# Editing a minibinder against a Staphylococcus aureus protein

The target was a putative Ig domain-containing protein from Staphylococcus aureus, or possibly one domain of it.

Target sequence: MPVKDTTPPEVEEIPDQEAVEAGSPIKEIGINGKDNGGGPLTHEVTGLPDGVTFDPETNTIKGTPTKSGEYPVTVTTTDKDGNKTETKFNWPVKDTTPPEVEEIPDQEAVEAGSPIKEIGING

Starting binder sequence: SNQLQEAYVRLALRAIMKIMQEAQQEIAQYGDKASPYRQEMEKVYYEIVREVKQQGVRSAREVRRIKRRFLREMRRIIRELRRAAAQAQ

Structure prediction before any mutation:
């Protein structure tokens, strides 16, 4: 006999991403889900490269990866009833440091020290 | 109304996302040693995101409380990483 079911949220698949250069901003990746019962969805993203963060306000993955590697990313989407859907994709990040062929610019200035943001501002 | 509460939720989420980005930048300098601390930062981040979305946010005071709580947690994790890095010498 069928049991009263709560359908997991439907989430658009995210294809494996094309390799992105470390140090280059990514094209934002949106997490698109639909809950047939209505109500808000909560997304949690694991496996992102350093420098890339999930923004829960906009449901987008954004930022600039800083380290090369293969990143198996998992998105876990949960509806208001606790039903879950996992969405997985692979994200290669390449280190394409300019080869020696590119000459060192004669006058490229290197700023000494960027301001270091400290986490300590009273809130 | 629902519009005011949604605005406070957006403010809280924006604030903790910015703090998260800054915290992750701070620990990136430690390379692979930072990995378990990034994982802990993510755990705390999603715990607070879930609370904000499920419970809502009703005032600027609540936004400030959420922001201070997350800042305190990020500072704790960074301090623990720095201590561990110093002990590895």
């Amino acid at each position: 006999m069928p049991v009263k079911d709560t359908t997991p949220p439907e989430v658009e698949e995210i294809p494996d991403q094309e390799a992105v250069e470390a140090g280059s901003p990514i094209k934002e990746i949106g997490i698109n889900g639909k809950d047939n019962g209505g109500g808000p969805l909560t997304h949690e993203v694991t496996g992102l490269p350093d420098g890339v963060t999930f923004d829960p306000e906009t449901n987008t993955i954004k930022g600039t990866p800083t380290k090369s590697g293969e990143y198996p990313v998992t998105v876990t989407t949960t509806d208001k009833d606790g039903n879950k859907t996992e969405t997985k994709f692979n994200w290669p990040v390449k280190d394409t440091t300019p080869p020696e062929v590119e000459e060192i610019p004669d006058q490229e200035a290197v700023e000494a020290g960027s301001p270091i943001k400290e986490i300590g501002i009273n809130g | 109304s629902n519009q005011l509460q949604e605005a406070y939720v957006r403010l809280a989420l924006r604030a903790i996302m910015k703090i998260m980005q800054e915290a992750q930048q701070e620990i990136a300098q430690y390379g692979d040693k930072a990995s378990p601390y990034r994982q802990e930062m993510e755990k705390v981040y999603y715990e607070i995101v879930r609370e904000v979305k499920q419970q809502g946010v009703r005032s600027a005071r609540e936004v400030r409380r959420i922001k201070r709580r997350f800042l305190r947690e990020m500072r704790r994790i960074i301090r623990e990483l720095r201590r561990a890095a110093a002990q590895a010498q």

All structures and effects on binding below are computed predictions, untested by experiment.

## 1. Positions 22 and 38

The first candidate changed the binder's E to M at position 22 and R to E at position 38. E22, on helix 1, had rested against target I119. R38, on helix 2, had formed a salt bridge with target D50 and hydrogen bonds to the backbone of P49 and V52.

Computed binding went down sharply, and no reliable binding pose emerged. Putting a negative charge beside D50 was a plausible cause, though the two edits were not separated.

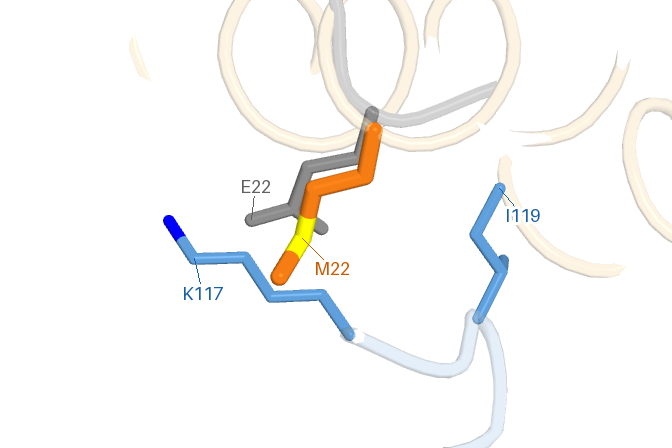
E to M at position 22, overlaid on the parent's pose near target K117 and I119, with the old side chain gray, the new one orange and target residues blue. In every panel, a dashed line is a polar contact in that particular model; the text goes by what most predictions agree on, which may be fewer bonds.

## 2. Positions 45 and 75

Next came Y to V at position 45 and R to W at position 75. Y45 had touched target P56 and hydrogen-bonded to the backbone of F54, while R75, on helix 3, had bonded to the backbone of target I119.

This candidate ranked lower, and its placement was uncertain. Valine lacks tyrosine's reach and hydroxyl, which may account for part of the loss.

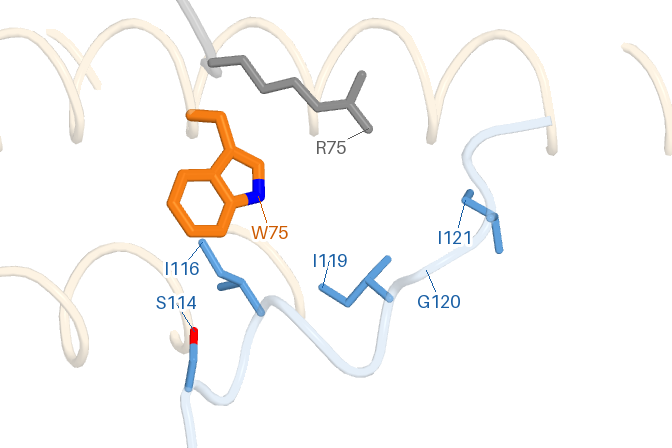
R to W at position 75, with target I116, I119 and I121.

## 3. Positions 22, 23 and 46

The edits were E to D at position 22, A to V at position 23 and Y to Q at position 46. E22 had touched target I119, which A23 only grazed. Y46, on helix 2, had lain against target E44 and F54 and hydrogen-bonded to the backbone of V45.

Predicted binding was much weaker, with no dependable pose. Glutamine can form hydrogen bonds, but probably could not replace the ring's broad packing surface.

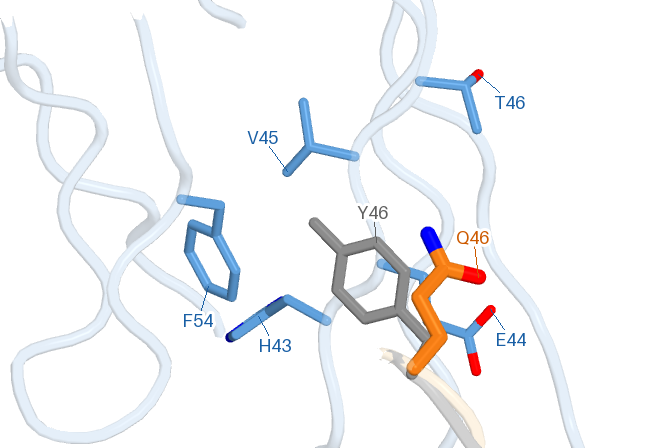
Y to Q at position 46, overlaid on the parent's pose by target E44, V45 and F54.

## 4. Positions 44 and 46

Here Y to Q at position 46 was paired with V to A at position 44. Unlike Y46, with its hold on target E44, V45 and F54, V44 had made no consistent contact.

The pair was predicted to impair binding severely, and the complex was poorly defined. A second large loss with different companion edits strengthened the suspicion that Y46 mattered.

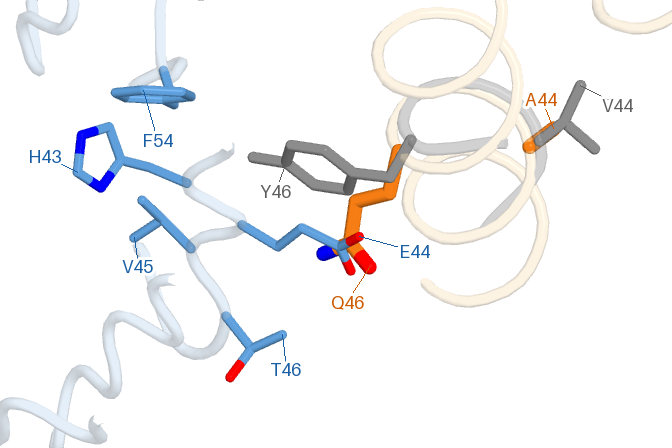
Y to Q at position 46 and V to A at position 44, overlaid on the parent's pose with target E44, V45 and F54.

## 5. Positions 49 and 68

This candidate carried V to L at position 49 and R to L at position 68. V49, on helix 2, had sat against target P56, and R68, on helix 3, against target G123.

Computed binding went down, leaving no trustworthy pose. The larger leucine may have crowded P56, although losing R68 could also have contributed.

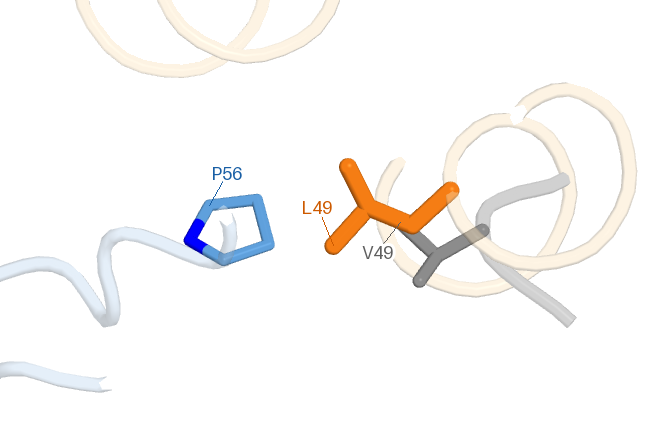
V to L at position 49, beside target P56.

## 6. Positions 24 and 46

Two leucines were introduced: Q to L at position 24 and Y to L at position 46. Q24, on helix 1, had hydrogen-bonded to target T53, and Y46 had engaged target E44, V45 and F54.

The result ranked far lower and could not be placed reliably. Leucine's side chain can make neither hydrogen bond, suggesting that hydrophobic bulk was not enough at one or both sites.

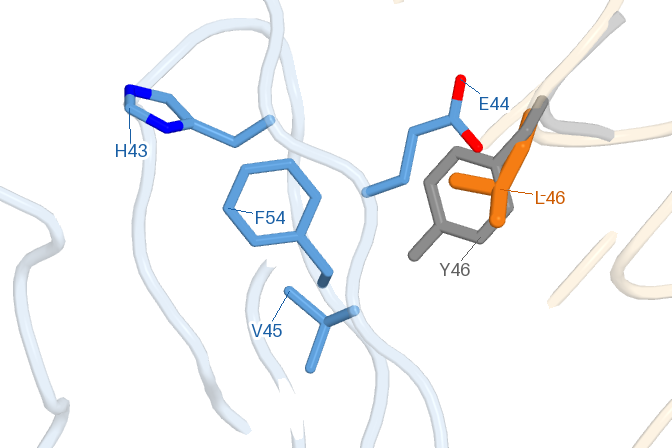
Y to L at position 46, overlaid on the parent's pose near target E44, V45 and F54.

## 7. Positions 22, 53 and 75

The edits were E to K at position 22, K to R at position 53 and R to N at position 75. E22 and R75 had both contacted target I119, while K53, on helix 2, had hydrogen-bonded to the backbone of target P56.

Predicted binding was far weaker. Without a credible pose, the contacts could not show which edit was responsible.

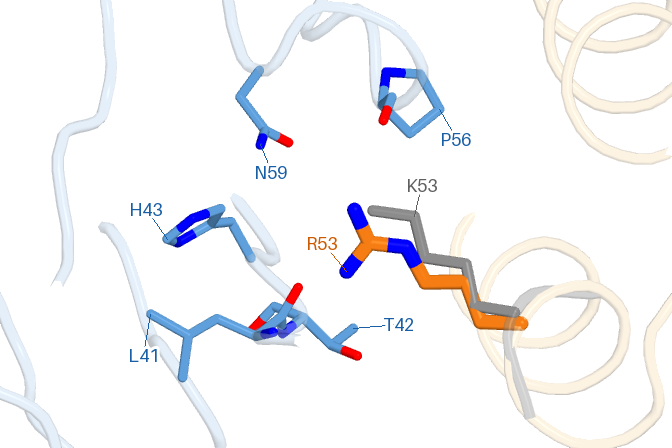
K to R at position 53, overlaid on the parent's pose among target L41, P56 and N59.

## 8. Positions 13, 21 and 49

This candidate combined L to M at position 13, Q to R at position 21 and V to T at position 49. On helix 1, L13 had touched target P56 and E57, and Q21 had touched target T53. V49 had also met P56.

Computed binding went down steeply, and the pose was unresolved. Two edits altered the nonpolar surroundings of P56, and the arginine may have been repelled by nearby target K62.

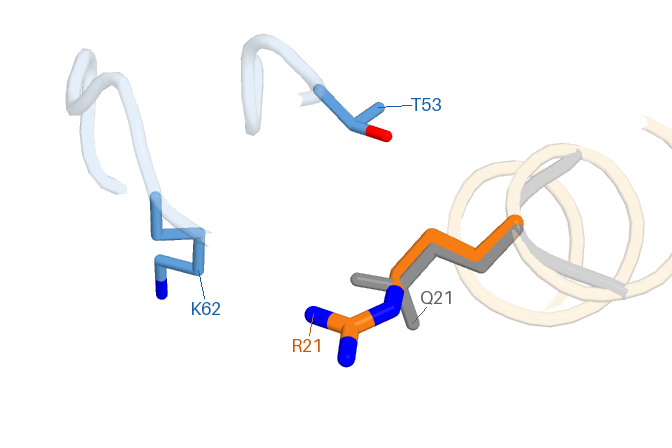
Q to R at position 21, overlaid on the parent's pose by target T53 and K62.

## 9. Positions 21 and 26

Helix 1 received Q to Y at position 21 and E to P at position 26. Q21 had leaned on target T53, while E26 had only brushed target I116.

Predicted binding was essentially unchanged, so the starting design remained the parent sequence. Y21 just grazed T53, P26 had no lasting contact, and binder K53 lost its hydrogen bond to target P56. Those interactions appeared dispensable. Proline usually disrupts helices, and the contacts did not explain why it was tolerated.

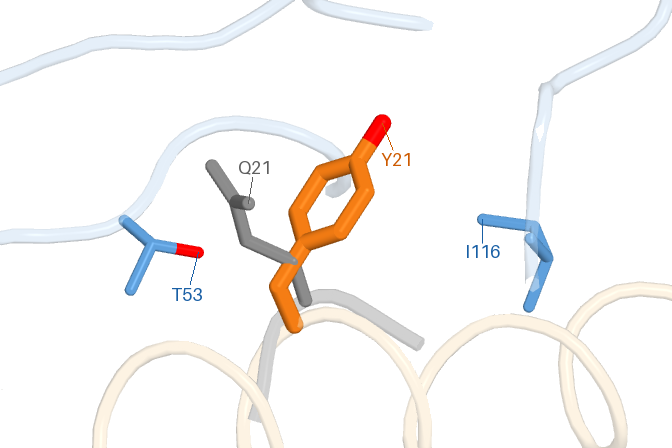
Q to Y at position 21, with target T53 and I116.

## 10. Positions 13, 38 and 74

Next were L to K at position 13, R to F at position 38 and M to V at position 74. L13 had rested on target P56 and E57, and R38 had bonded to target P49, D50 and V52. M74, on helix 3, had no regular partner.

The candidate ranked far lower, with no convincing pose. Phenylalanine offers none of arginine's polar bonds, and lysine put a charge where leucine had met proline. Either could have been costly.

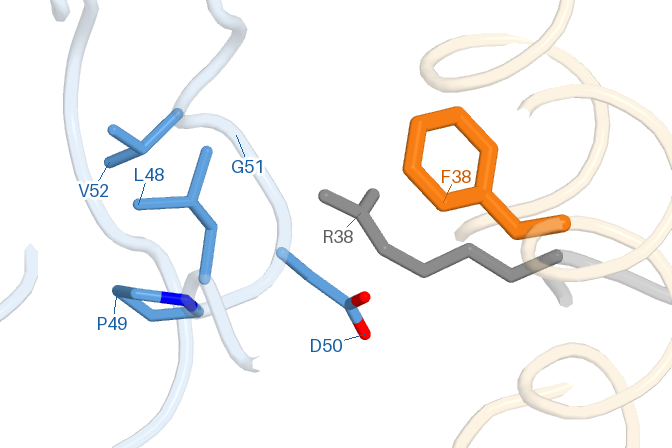
R to F at position 38, overlaid on the parent's pose at target P49, D50 and V52.

## 11. Positions 24 and 58

The edits were Q to E at position 24 and R to K at position 58. Q24 had hydrogen-bonded to target T53, whereas R58 sat in a loop without consistent target contact.

Computed binding went up, and this candidate became the parent sequence. E24 kept the bond to T53, and K58 stayed out of the interface. A carboxylate may accept a stronger hydrogen bond than an amide, but neither edit was tested alone.

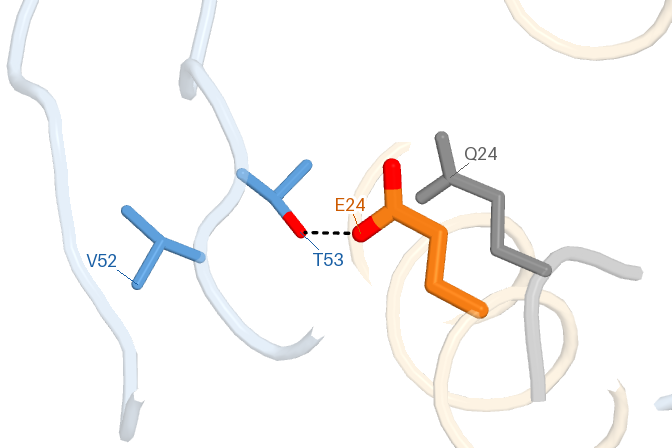
Q to E at position 24, beside target V52 and T53.

## 12. Positions 21, 24 and 71

This candidate made three edits: Q to E at position 21, E to M at position 24 and L to R at position 71. Q21 had touched target T53, and E24 had hydrogen-bonded to it. L71, on helix 3, had no stable contact in this parent.

Predicted binding was weaker. E21 still touched T53, but M24 did not. The pose shifted, bringing binder M17 against target K62 and costing binder R38 its backbone bonds to target P49 and V52. Losing the polar link at position 24 may have let the binder slip.

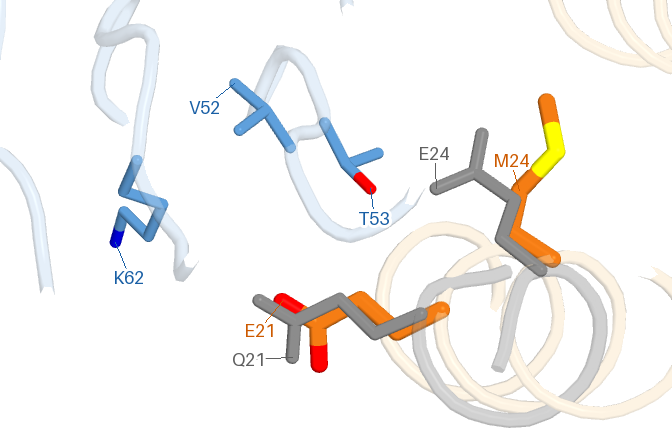
Q to E at position 21 and E to M at position 24, with target V52, T53 and K62.

## 13. Positions 21, 75 and 82

Here Q to Y at position 21 came with R to Y at position 75 and R to E at position 82. Q21 had contacted target T53, and neither helix 3 arginine had a persistent partner in this parent.

The combination was predicted to impair binding greatly, and no clear pose formed. Y21 had been tolerated in candidate 9, which cast suspicion on the helix 3 edits, but the contacts offered no explanation.

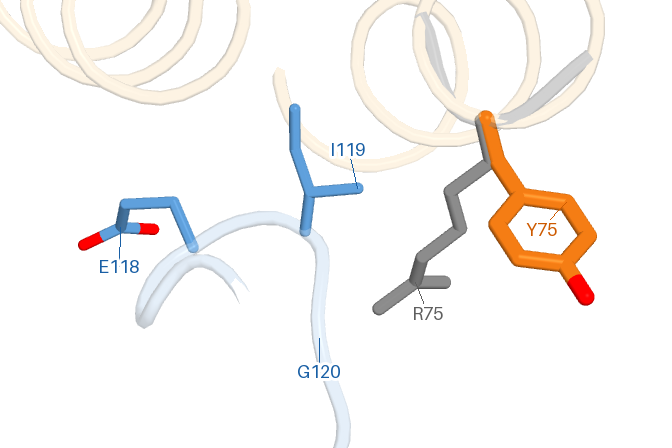
R to Y at position 75, overlaid on the parent's pose near target E118, I119 and G120.

## 14. Positions 26, 38 and 46

The edits were E to K at position 26, R to Q at position 38 and Y to Q at position 46. E26 had no regular contact. R38 had bonded to target P49, D50 and V52, and Y46 had met target E44, V45 and F54.

Computed binding went far down, with the binder's placement in doubt. Removing both the salt bridge and the aromatic ring was the likely cause, consistent with earlier edits at these positions.

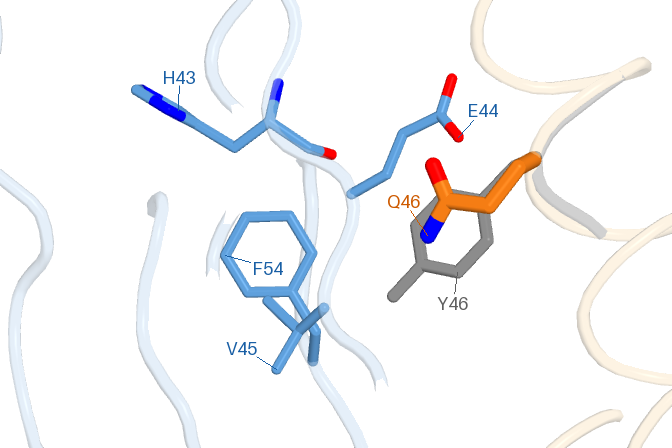
Y to Q at position 46, overlaid on the parent's pose beside target H43, E44, V45 and F54.

## 15. Positions 17 and 46

This candidate paired M to L at position 17 with Y to V at position 46. M17, on helix 1, had lain across target T53, D55 and P56. Y46 had contacted target E44, V45 and F54.

It ranked much lower and lacked a reliable pose. Every earlier candidate without Y46 had fared similarly, so little could be inferred about L17.

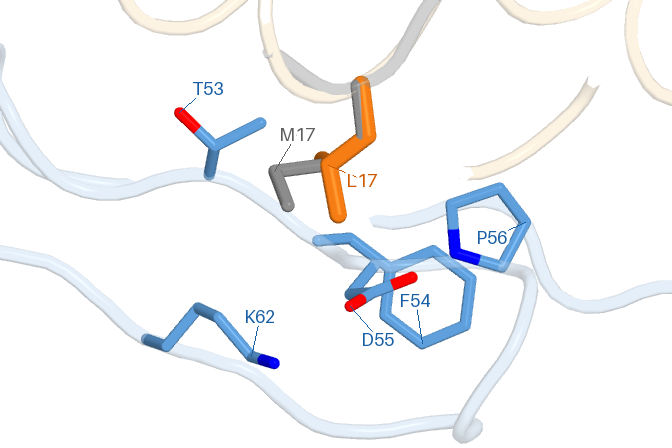
M to L at position 17, overlaid on the parent's pose by target T53, D55 and P56.

## 16. Positions 11, 17 and 70

The edits were L to E at position 11, M to F at position 17 and F to L at position 70. M17 had touched target T53, D55 and P56. Neither L11 on helix 1 nor F70 on helix 3 had consistently reached the target.

Predicted binding was much stronger, and all three edits entered the parent sequence. F17 kept methionine's partners and added target F54 and K62, while E11 and L70 remained outside the interface. Binder R38 gained a backbone hydrogen bond to target L48, although binder Q21 lost contact with T53 and binder K53 lost its bond to P56.

The flat, rigid ring probably covered this patch more fully than methionine, though indirect help from the other edits could not be excluded.

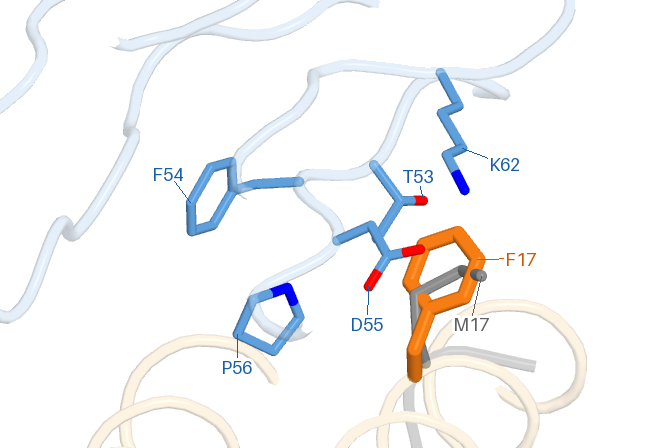
M to F at position 17, with target T53, F54, D55, P56 and K62.

## 17. Positions 10, 13 and 17

Helix 1 took R to A at position 10, L to N at position 13 and F to Y at position 17. R10 had touched target E57, L13 had touched target P56 and E57, and F17 had covered target T53 through P56 plus K62.

Computed binding went down substantially, and the pose moved. N13 kept leucine's partners and added a hydrogen bond to E57, but A10 scarcely reached E57 and binder R14 lost its salt bridge to it. Y17 no longer touched P56. The new hydrogen bond apparently could not repay the lost packing and charge pairing.

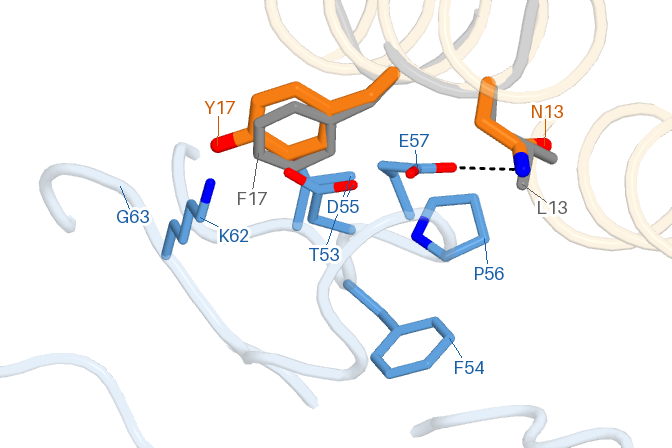
F to Y at position 17 and L to N at position 13, with the parent overlaid on the new pose near target T53, P56, E57 and K62.

## 18. Positions 14 and 17

This candidate changed R to I at position 14 and F to P at position 17. R14 had formed a salt bridge with target E57, and F17 had spanned target T53 through P56 and K62.

The edits were predicted to impair binding heavily, leaving no well-defined pose. Likely reasons were the missing charge pair, the missing aromatic ring and a proline that could distort helix 1 within the interface.

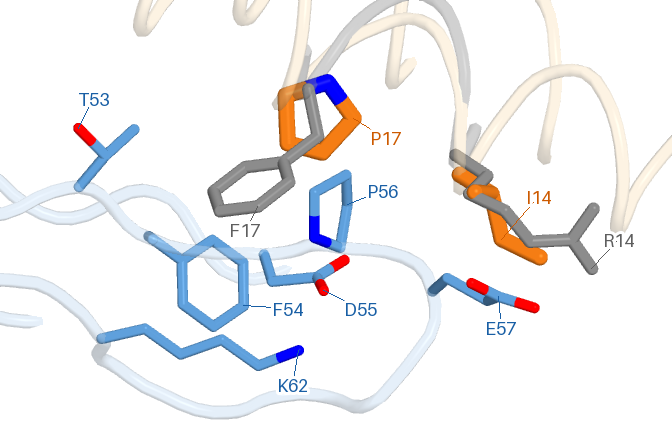
F to P at position 17 and R to I at position 14, overlaid on the parent's pose by target T53, P56, E57 and K62.

## The best design

Candidate 16 was the best overall and ranked far higher than the start. It carried Q to E at position 24 and R to K at position 58 from candidate 11, plus L to E at position 11, M to F at position 17 and F to L at position 70.

Final binder sequence: SNQLQEAYVREALRAIFKIMQEAEQEIAQYGDKASPYRQEMEKVYYEIVREVKQQGVKSAREVRRIKRRLLREMRRIIRELRRAAAQAQ

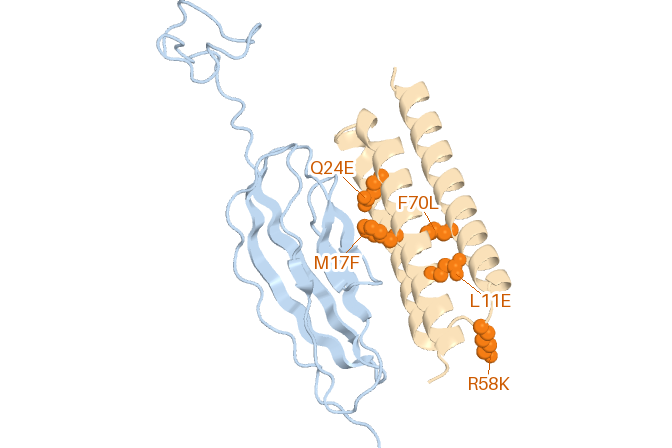
The final complex, with the target pale blue, the binder pale orange and side chains that differ from the start as orange spheres.

## What this target wants from a binder

The final interface was predicted with confidence and used binder helices 1 and 2. Helix 3's early contacts with target I119 and G123 did not persist. Because edits always came in groups, the preferences at single positions remain inferences.

At the center, the predictions favored nonpolar and aromatic side chains around target P56, supplied by binder L13, F17, Y45 and V49. Phenylalanine looked best at position 17. The tyrosines at 45 and 46 each combined packing with a hydrogen bond to the target's strand backbone, at F54 and V45 respectively.

Around that center, the predictions favored complementary charges. Binder R14, R38 and R50 paired with target E57, D50 and E44, and binder D32 with target K67. R38 also bonded to the target backbone at L48 and V52. Position 24 suited a hydrogen-bonding partner for target T53, apparently glutamate in preference to glutamine.

The predictions argued against shrinking either tyrosine, neutralizing or reversing R38, making position 24 hydrophobic, or trading the packing and salt bridge at target P56 and E57 for smaller or more polar side chains. Proline was tolerated at peripheral binder position 26, but at position 17 the predictions favored keeping phenylalanine's ring against the target.